Engineer: The target is a phosphoribosyl transferase domain-containing protein from Pseudomonadota. Its site spans helices, strands and loops, mixing hydrophobic and charged side chains.

The target sequence is: MTNLFIQQRFQMHSGGFSDFKIECDALSQSDLDTLAFLISRKFTFGGVYGIPRGGVALQKALEKYITPESKTFLLVDDVFTTGGSMFEARDKILDDITQQGFSKLQGVVLFARGETPDWIQPVLHLEPLFWQND

The starting design, an 82-residue minibinder, is: DPDRDRERERLRRAFIERVRQERQVAEELRGHPPQPRILRALAAAIEHDHNGIIARIGTEGVQETYREALRIIAALRRRAAQ

In silico complex, binder last:
Amino acid sequence: MTNLFIQQRFQMHSGGFSDFKIECDALSQSDLDTLAFLISRKFTFGGVYGIPRGGVALQKALEKYITPESKTFLLVDDVFTTGGSMFEARDKILDDITQQGFSKLQGVVLFARGETPDWIQPVLHLEPLFWQND
Amino acid sequence: DPDRDRERERLRRAFIERVRQERQVAEELRGHPPQPRILRALAAAIEHDHNGIIARIGTEGVQETYREALRIIAALRRRAAQ
């Protein structure tokens, strides 16, 4: 069995975990279907775009949940770190989805390694206690 | 330090809300076919996040929430072993 959540312990006197990694490249189609199910329970959406490359498989898993009546468009990716790709993608698509009749753009990521902006919701929110400043 | 006290209280409120959301995720997954890999990954990610928060704030003021969090993690792991 391949673990998707990989922890590497640094020797810290605080006693906490200092490093971890989520191996998003090891997500199977079954894993993605489960994550897409969770997203569909939280959001109703009329369209979805997955940020290349990590978001493409998640986009495909979400397509069966598209509800054409919804005015919400999802922008999805696998991991949020700084959000640069999500902000760039938003800027690139916003006019097009507005012309298609969408009134809301909702970002979704599978995992976030810290705080996300209000418009981006993680499936799992990971709070690093020992970020580089410890 | 007032800034440190404010941050610790923010983390307590955030922890309570995260456990509420994690309980809801676990409940939704009961209606979904068991997927052992993702259930184990979710349990591990939740545990890691909670250990980091609890190392910062301790369990004072959130002891019942922490116990609920442990039950959620255990339930996901039991489900993954089925």

Analyst: Every structure and outcome here is computed from models of the two proteins together, not measured. Each trial is compared with the template, the best design up to that point, and all substitutions are in the binder.

Engineer: What does His48Pro do in helix 2?

Analyst: It is predicted to impair binding severely. His48 rests against the target's Phe5 and Phe20, whereas the proline variant cannot be placed reliably. Proline probably both removes that aromatic packing and disturbs the helix, since it lacks a backbone amide hydrogen.

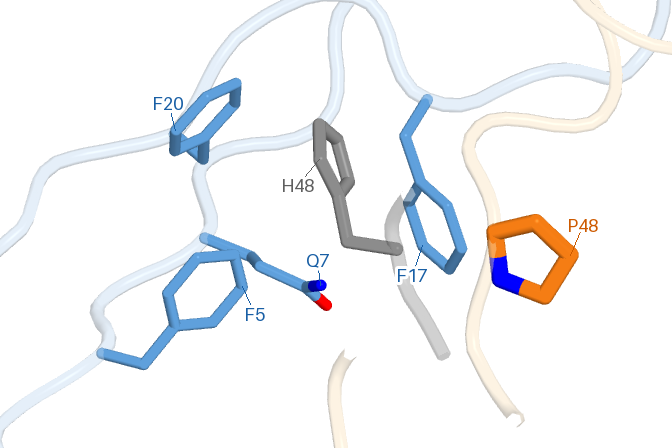
His48Pro overlaid on the template pose, with the old side chain gray, the new one orange, and target Phe5, Gln7, Phe17 and Phe20 blue. In every panel, a dashed line is a polar contact in that particular model; some don't hold up in repeat predictions, and the text doesn't count them.

Engineer: How about Gln21Asn, in helix 1?

Analyst: That is a far better predicted binder, and it becomes the template. Gln21 has no consistent partner, but Asn21 hydrogen-bonds to target Lys42 and the backbone of target Val123. Binder Ile46 also gains packing against target Leu124. Shortening the side chain by one carbon seems to put the amide where both bonds can form.

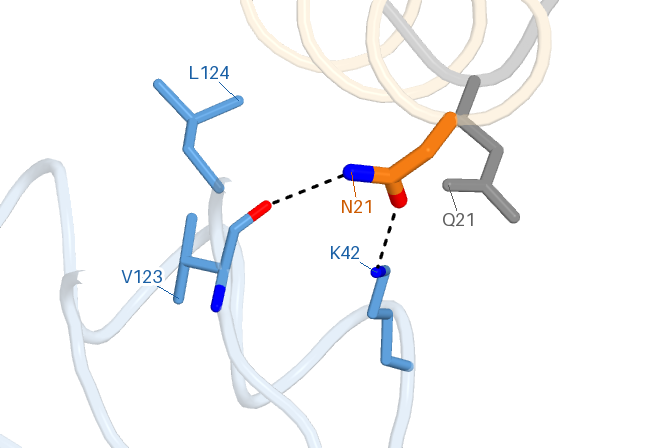
Gln21Asn beside target Lys42, Val123 and Leu124.

Engineer: And Ala41Ile, in helix 2?

Analyst: The calculation favors it, so it joins Asn21 in the template. Ala41 contacts target Leu4, while Ile41 reaches target Leu27, plausibly filling more hydrophobic space. Elsewhere, binder Arg18 gains a salt bridge to target Glu127, although binder Arg37 and His48 lose contacts with target Leu4 and Asp19, respectively.

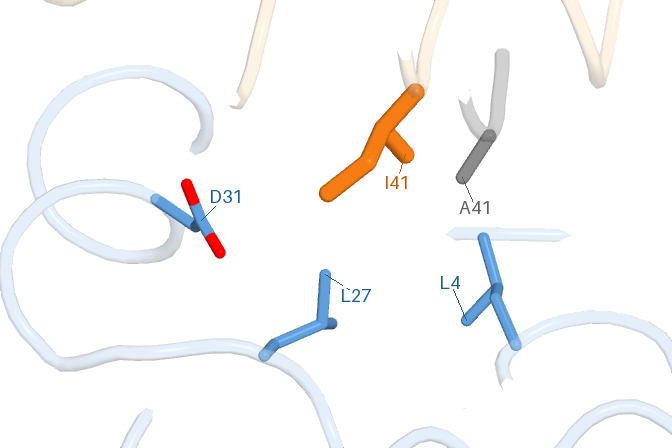
Ala41Ile with target Leu4, Leu27 and Asp31.

Engineer: What comes of Glu28Asp in helix 1?

Analyst: It is about level by the score, and the template keeps Glu28. Both acids lie against target Arg41 and form a salt bridge with it. The flexible arginine can apparently accommodate either length.

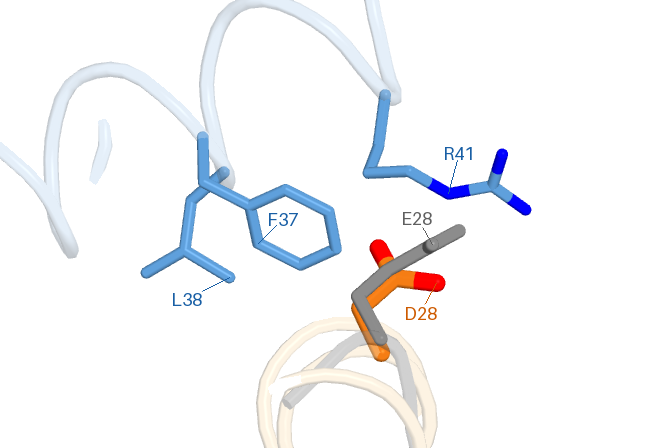
Glu28Asp near target Phe37, Leu38 and Arg41.

Engineer: One position along, how does Leu29Glu fare?

Analyst: It is strongly disfavored by the calculation. Leu29 meets target Leu38, and with glutamate no dependable complex emerges. The likely cost is putting a charge, which prefers water, against a hydrophobic surface.

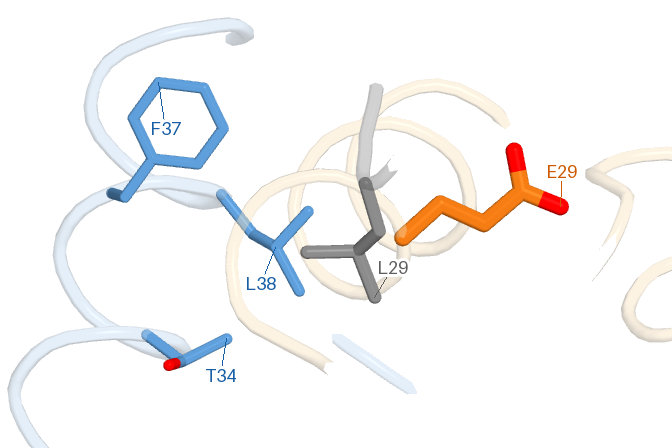
Leu29Glu overlaid on the template pose, by target Thr34, Phe37 and Leu38.

Engineer: Suppose Leu29Tyr comes with Gly52Phe and Arg56Phe in helix 2?

Analyst: The result is a much poorer predicted binder, with an uncertain placement. In the template, Leu29 contacts target Leu38, Gly52 grazes target Pro128, and Arg56 has no regular partner. Three aromatic rings may be too bulky here, but no single substitution can take the blame.

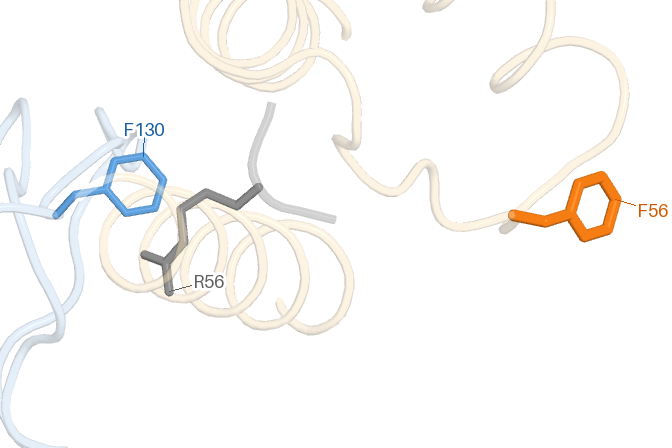
Arg56Phe overlaid on the template pose, near target Phe130.

Engineer: What about Gln35Leu, in the loop between helices 1 and 2?

Analyst: It is far inferior by the score. Gln35 only brushes target Ser30, yet the leucine variant has no convincing bound arrangement. The loop may prefer a polar residue, but so light a contact does not explain the size of the drop.

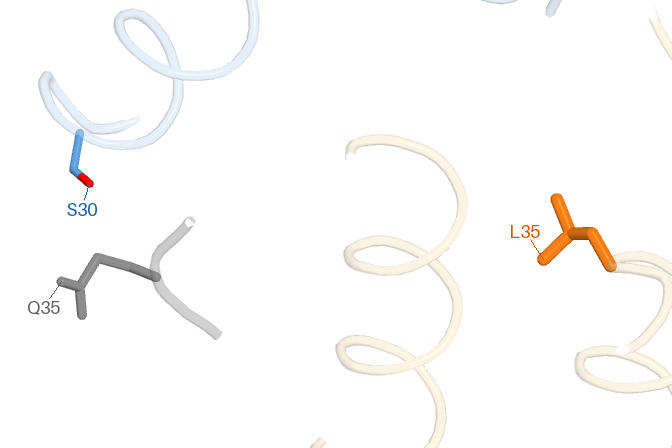
Gln35Leu overlaid on the template pose, beside target Ser30.

Engineer: Back in helix 2, how does Ala44Ser compare?

Analyst: Predicted binding is essentially unchanged, so Ala44 stays. Either residue sits against target Phe5, suggesting that serine is small enough to fit while its hydroxyl adds little.

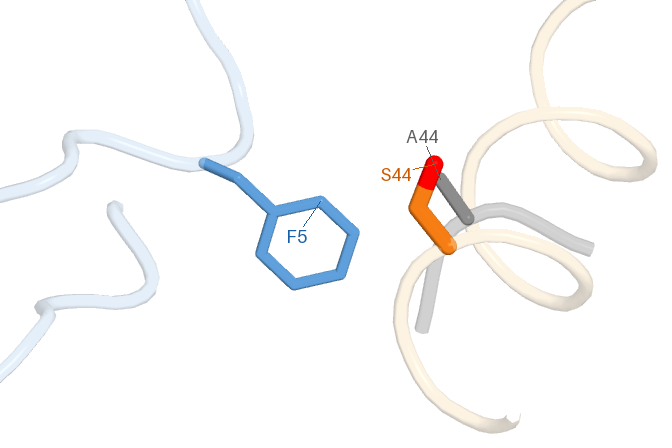
Ala44Ser next to target Phe5.

Engineer: What happens with His32Gln in the loop?

Analyst: The calculation has no real preference, and His32 remains. Glutamine lies against target Phe37 as histidine does, perhaps because its flat amide can stand in for the ring. Binder Gln35 picks up a hydrogen bond to target Thr34 without evident benefit.

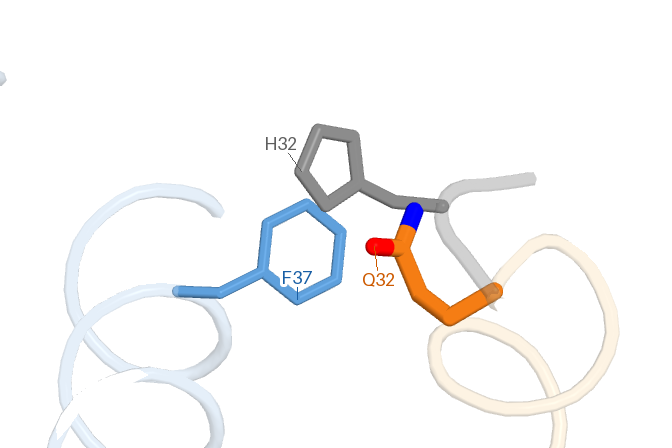
His32Gln alongside target Phe37.

Engineer: And Ile53Asp, in helix 2?

Analyst: That is predicted to impair binding greatly. Ile53 leans on target Glu127, and the aspartate variant finds no reliable position. A plausible reason is that it trades this packing for repulsion between two negative charges.

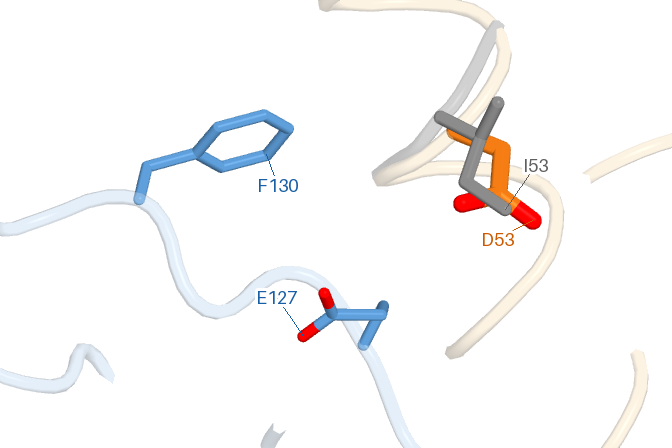
Ile53Asp overlaid on the template pose, with target Glu127 and Phe130.

Engineer: How does Arg37His do, near the start of helix 2?

Analyst: It is a comparable predicted binder and is not carried forward. Arg37 hydrogen-bonds to the backbone of target Ala26, and both packs against and forms a salt bridge with target Asp31. Histidine keeps the packing and hydrogen-bonds to that aspartate, which appears to be enough.

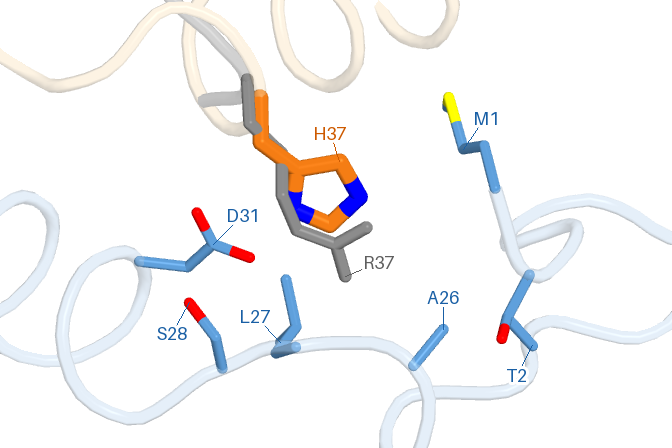
Arg37His among target Ala26, Leu27, Ser28 and Asp31.

Engineer: What is the effect of Arg56Met?

Analyst: The calculation heavily disfavors it. Arg56 makes no lasting contact with the target, yet methionine leaves the binder's placement unresolved, so the contacts offer no explanation. The arginine might matter for the binder's own fold or overall charge.

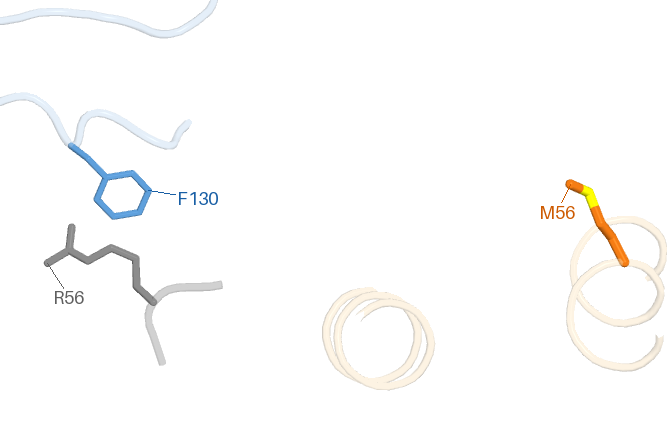
Arg56Met overlaid on the template pose, near target Phe130.

Engineer: How about Leu42Met in helix 2?

Analyst: The two are roughly tied by the score, so Leu42 stays. Both contact target Leu124, as might be expected of similarly sized hydrophobic residues. Binder Ile41 and Ala45 gain packing with target Phe5 and Phe111, respectively, while binder Arg37 loses its packing with target Asp31.

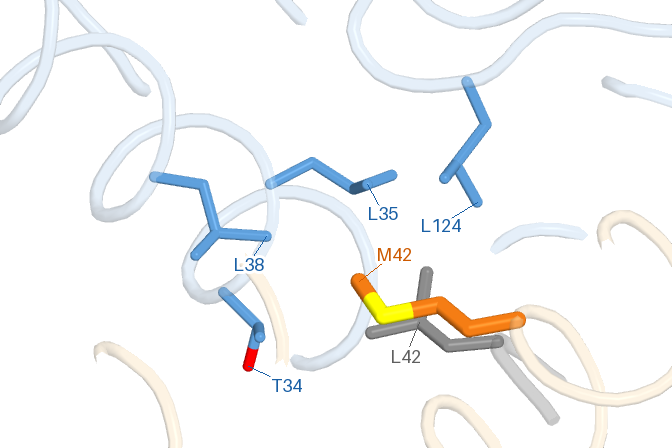
Leu42Met with target Thr34, Leu35, Leu38 and Leu124.

Engineer: And Ile38Arg, in the same helix?

Analyst: It gives a far poorer predicted binder. Ile38 nestles against Asp31, Thr34 and Leu35 on a target helix, and arginine yields no trustworthy complex. Despite the nearby aspartate, this spot probably suits a compact hydrophobic side chain more than a long, charged one.

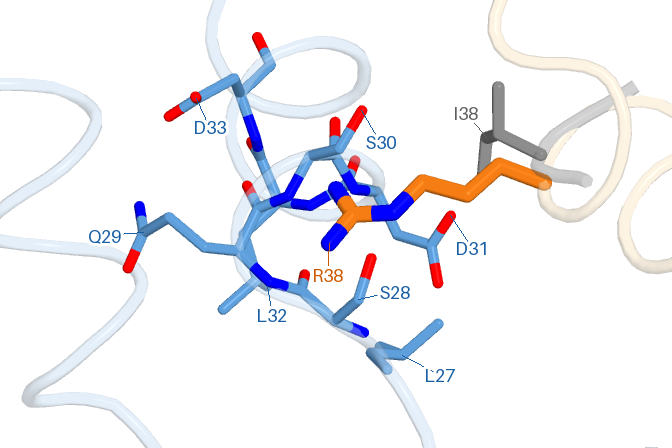
Ile38Arg overlaid on the template pose, along target Leu27 through Asp33.

Engineer: What do Asn21Ile, Asp49His and Arg56Trp do together?

Analyst: They are predicted to impair binding sharply, and the bound arrangement becomes uncertain. Isoleucine cannot make Asn21's side-chain hydrogen bonds to target Lys42 and Val123. Asp49, in helix 2, contacts target His125 and Leu126 and hydrogen-bonds to the backbone of target Glu127, a fit histidine may upset. Binder Arg56 is also replaced, so any of the three could contribute.

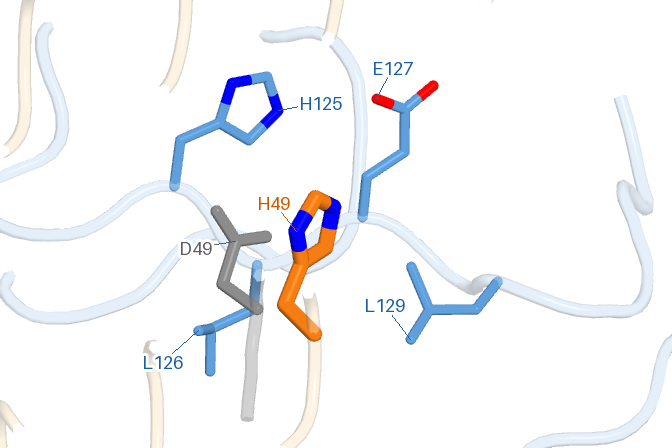
Asp49His beside target His125, Leu126, Glu127 and Leu129.

Engineer: What about Glu28Asp combined with Pro34Ala in the loop and Ile46Met in helix 2?

Analyst: That design is superior by the score, and all three substitutions enter the template. Asp28 keeps the packing and salt bridge with target Arg41. Ala34 only skims target Thr34, where proline rests against it, and Met46 takes over isoleucine's contact with target Leu124. Since Glu28Asp alone is neutral, the gain may involve a more pliable loop or methionine's adaptable shape, but the contacts do not settle it.

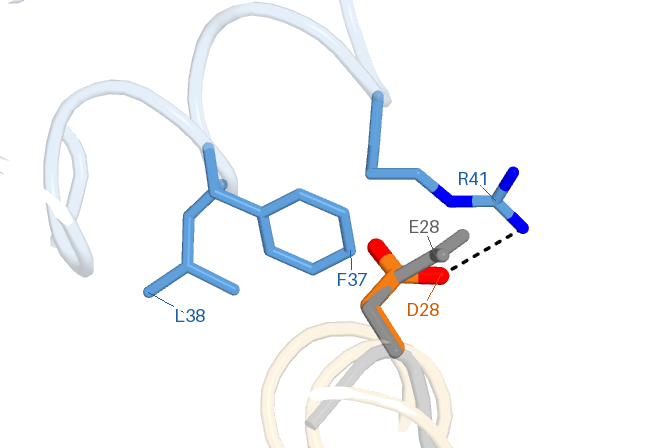
Glu28Asp with target Phe37, Leu38 and Arg41.

Engineer: From there, how do Asp28Ala, Arg37Tyr and Ile38Pro fare?

Analyst: They are strongly disfavored by the calculation, with no clear docking position. The binder gives up the charges that pair with target Arg41 and Asp31, along with the isoleucine that fits against target Asp31, Thr34 and Leu35. Proline may also distort helix 2, though these effects cannot be separated.

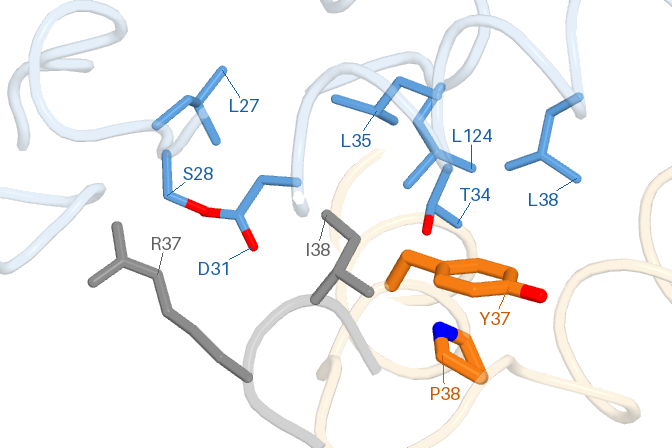
Arg37Tyr and Ile38Pro overlaid on the template pose, near target Leu27, Asp31, Thr34 and Leu35.

Engineer: What does Leu42His do?

Analyst: It is a poorer predicted binder, so leucine stays. Histidine retains the contact with target Leu124 and adds target Leu38, while binder His48 gains target Leu126. However, binder Asn21 loses its hydrogen bonds, and binder Met46 no longer meets target Leu124. Given that methionine is tolerated at position 42, a rigid, polar ring probably fits this hydrophobic patch badly and unsettles its neighbors.

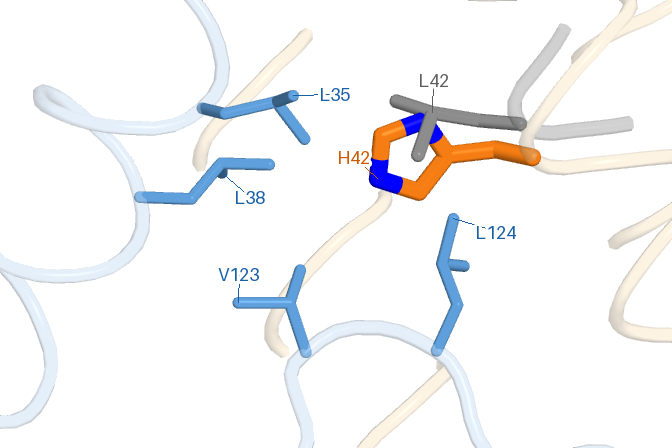
Leu42His among target Leu35, Leu38, Val123 and Leu124.

Engineer: Which design is the best overall?

Analyst: The one carrying Gln21Asn, Glu28Asp, Pro34Ala, Ala41Ile and Ile46Met. It is a far better predicted binder than the start, and its interface is modeled with confidence.

Its sequence is: DPDRDRERERLRRAFIERVRNERQVAEDLRGHPAQPRILRILAAAMEHDHNGIIARIGTEGVQETYREALRIIAALRRRAAQ

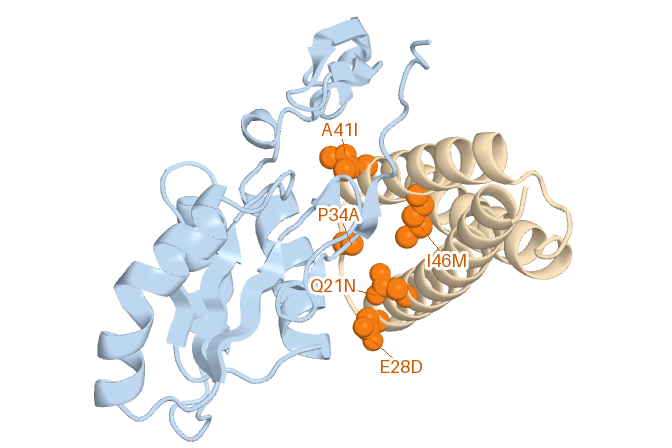
The whole final complex, with the target pale blue, the binder pale orange, and side chains that differ from the start as orange spheres.

Engineer: So what does this target want from a binder?

Analyst: The predictions favor a hydrophobic center. Binder Val25 and Leu29 cover target Leu38, binder Ile38 meets target Thr34 and Leu35, and binder Leu42 and Met46 share target Leu124. At binder position 41, isoleucine is preferred to alanine and contacts target Leu4 in the final model. The binder's small Ala44 and Ala45 lie against target Phe5, and its His48 against target Phe20.

Around that center, they favor well-placed polar groups: asparagine at binder position 21 for target Lys42 and Val123, either acid at 28 for target Arg41, and arginine or histidine at 37 for target Asp31. Binder Arg10 and Arg18 pair with target Glu115, and binder Arg18 and Asp49 engage target Glu127, though none of these three is tested alone.

The calculations argue against charge at binder positions 29, 38 and 53, at least in the forms tried, and against proline at 48 or histidine at 42. They also favor keeping binder Gln35 and Arg56, so a residue with little target contact is not necessarily free to change.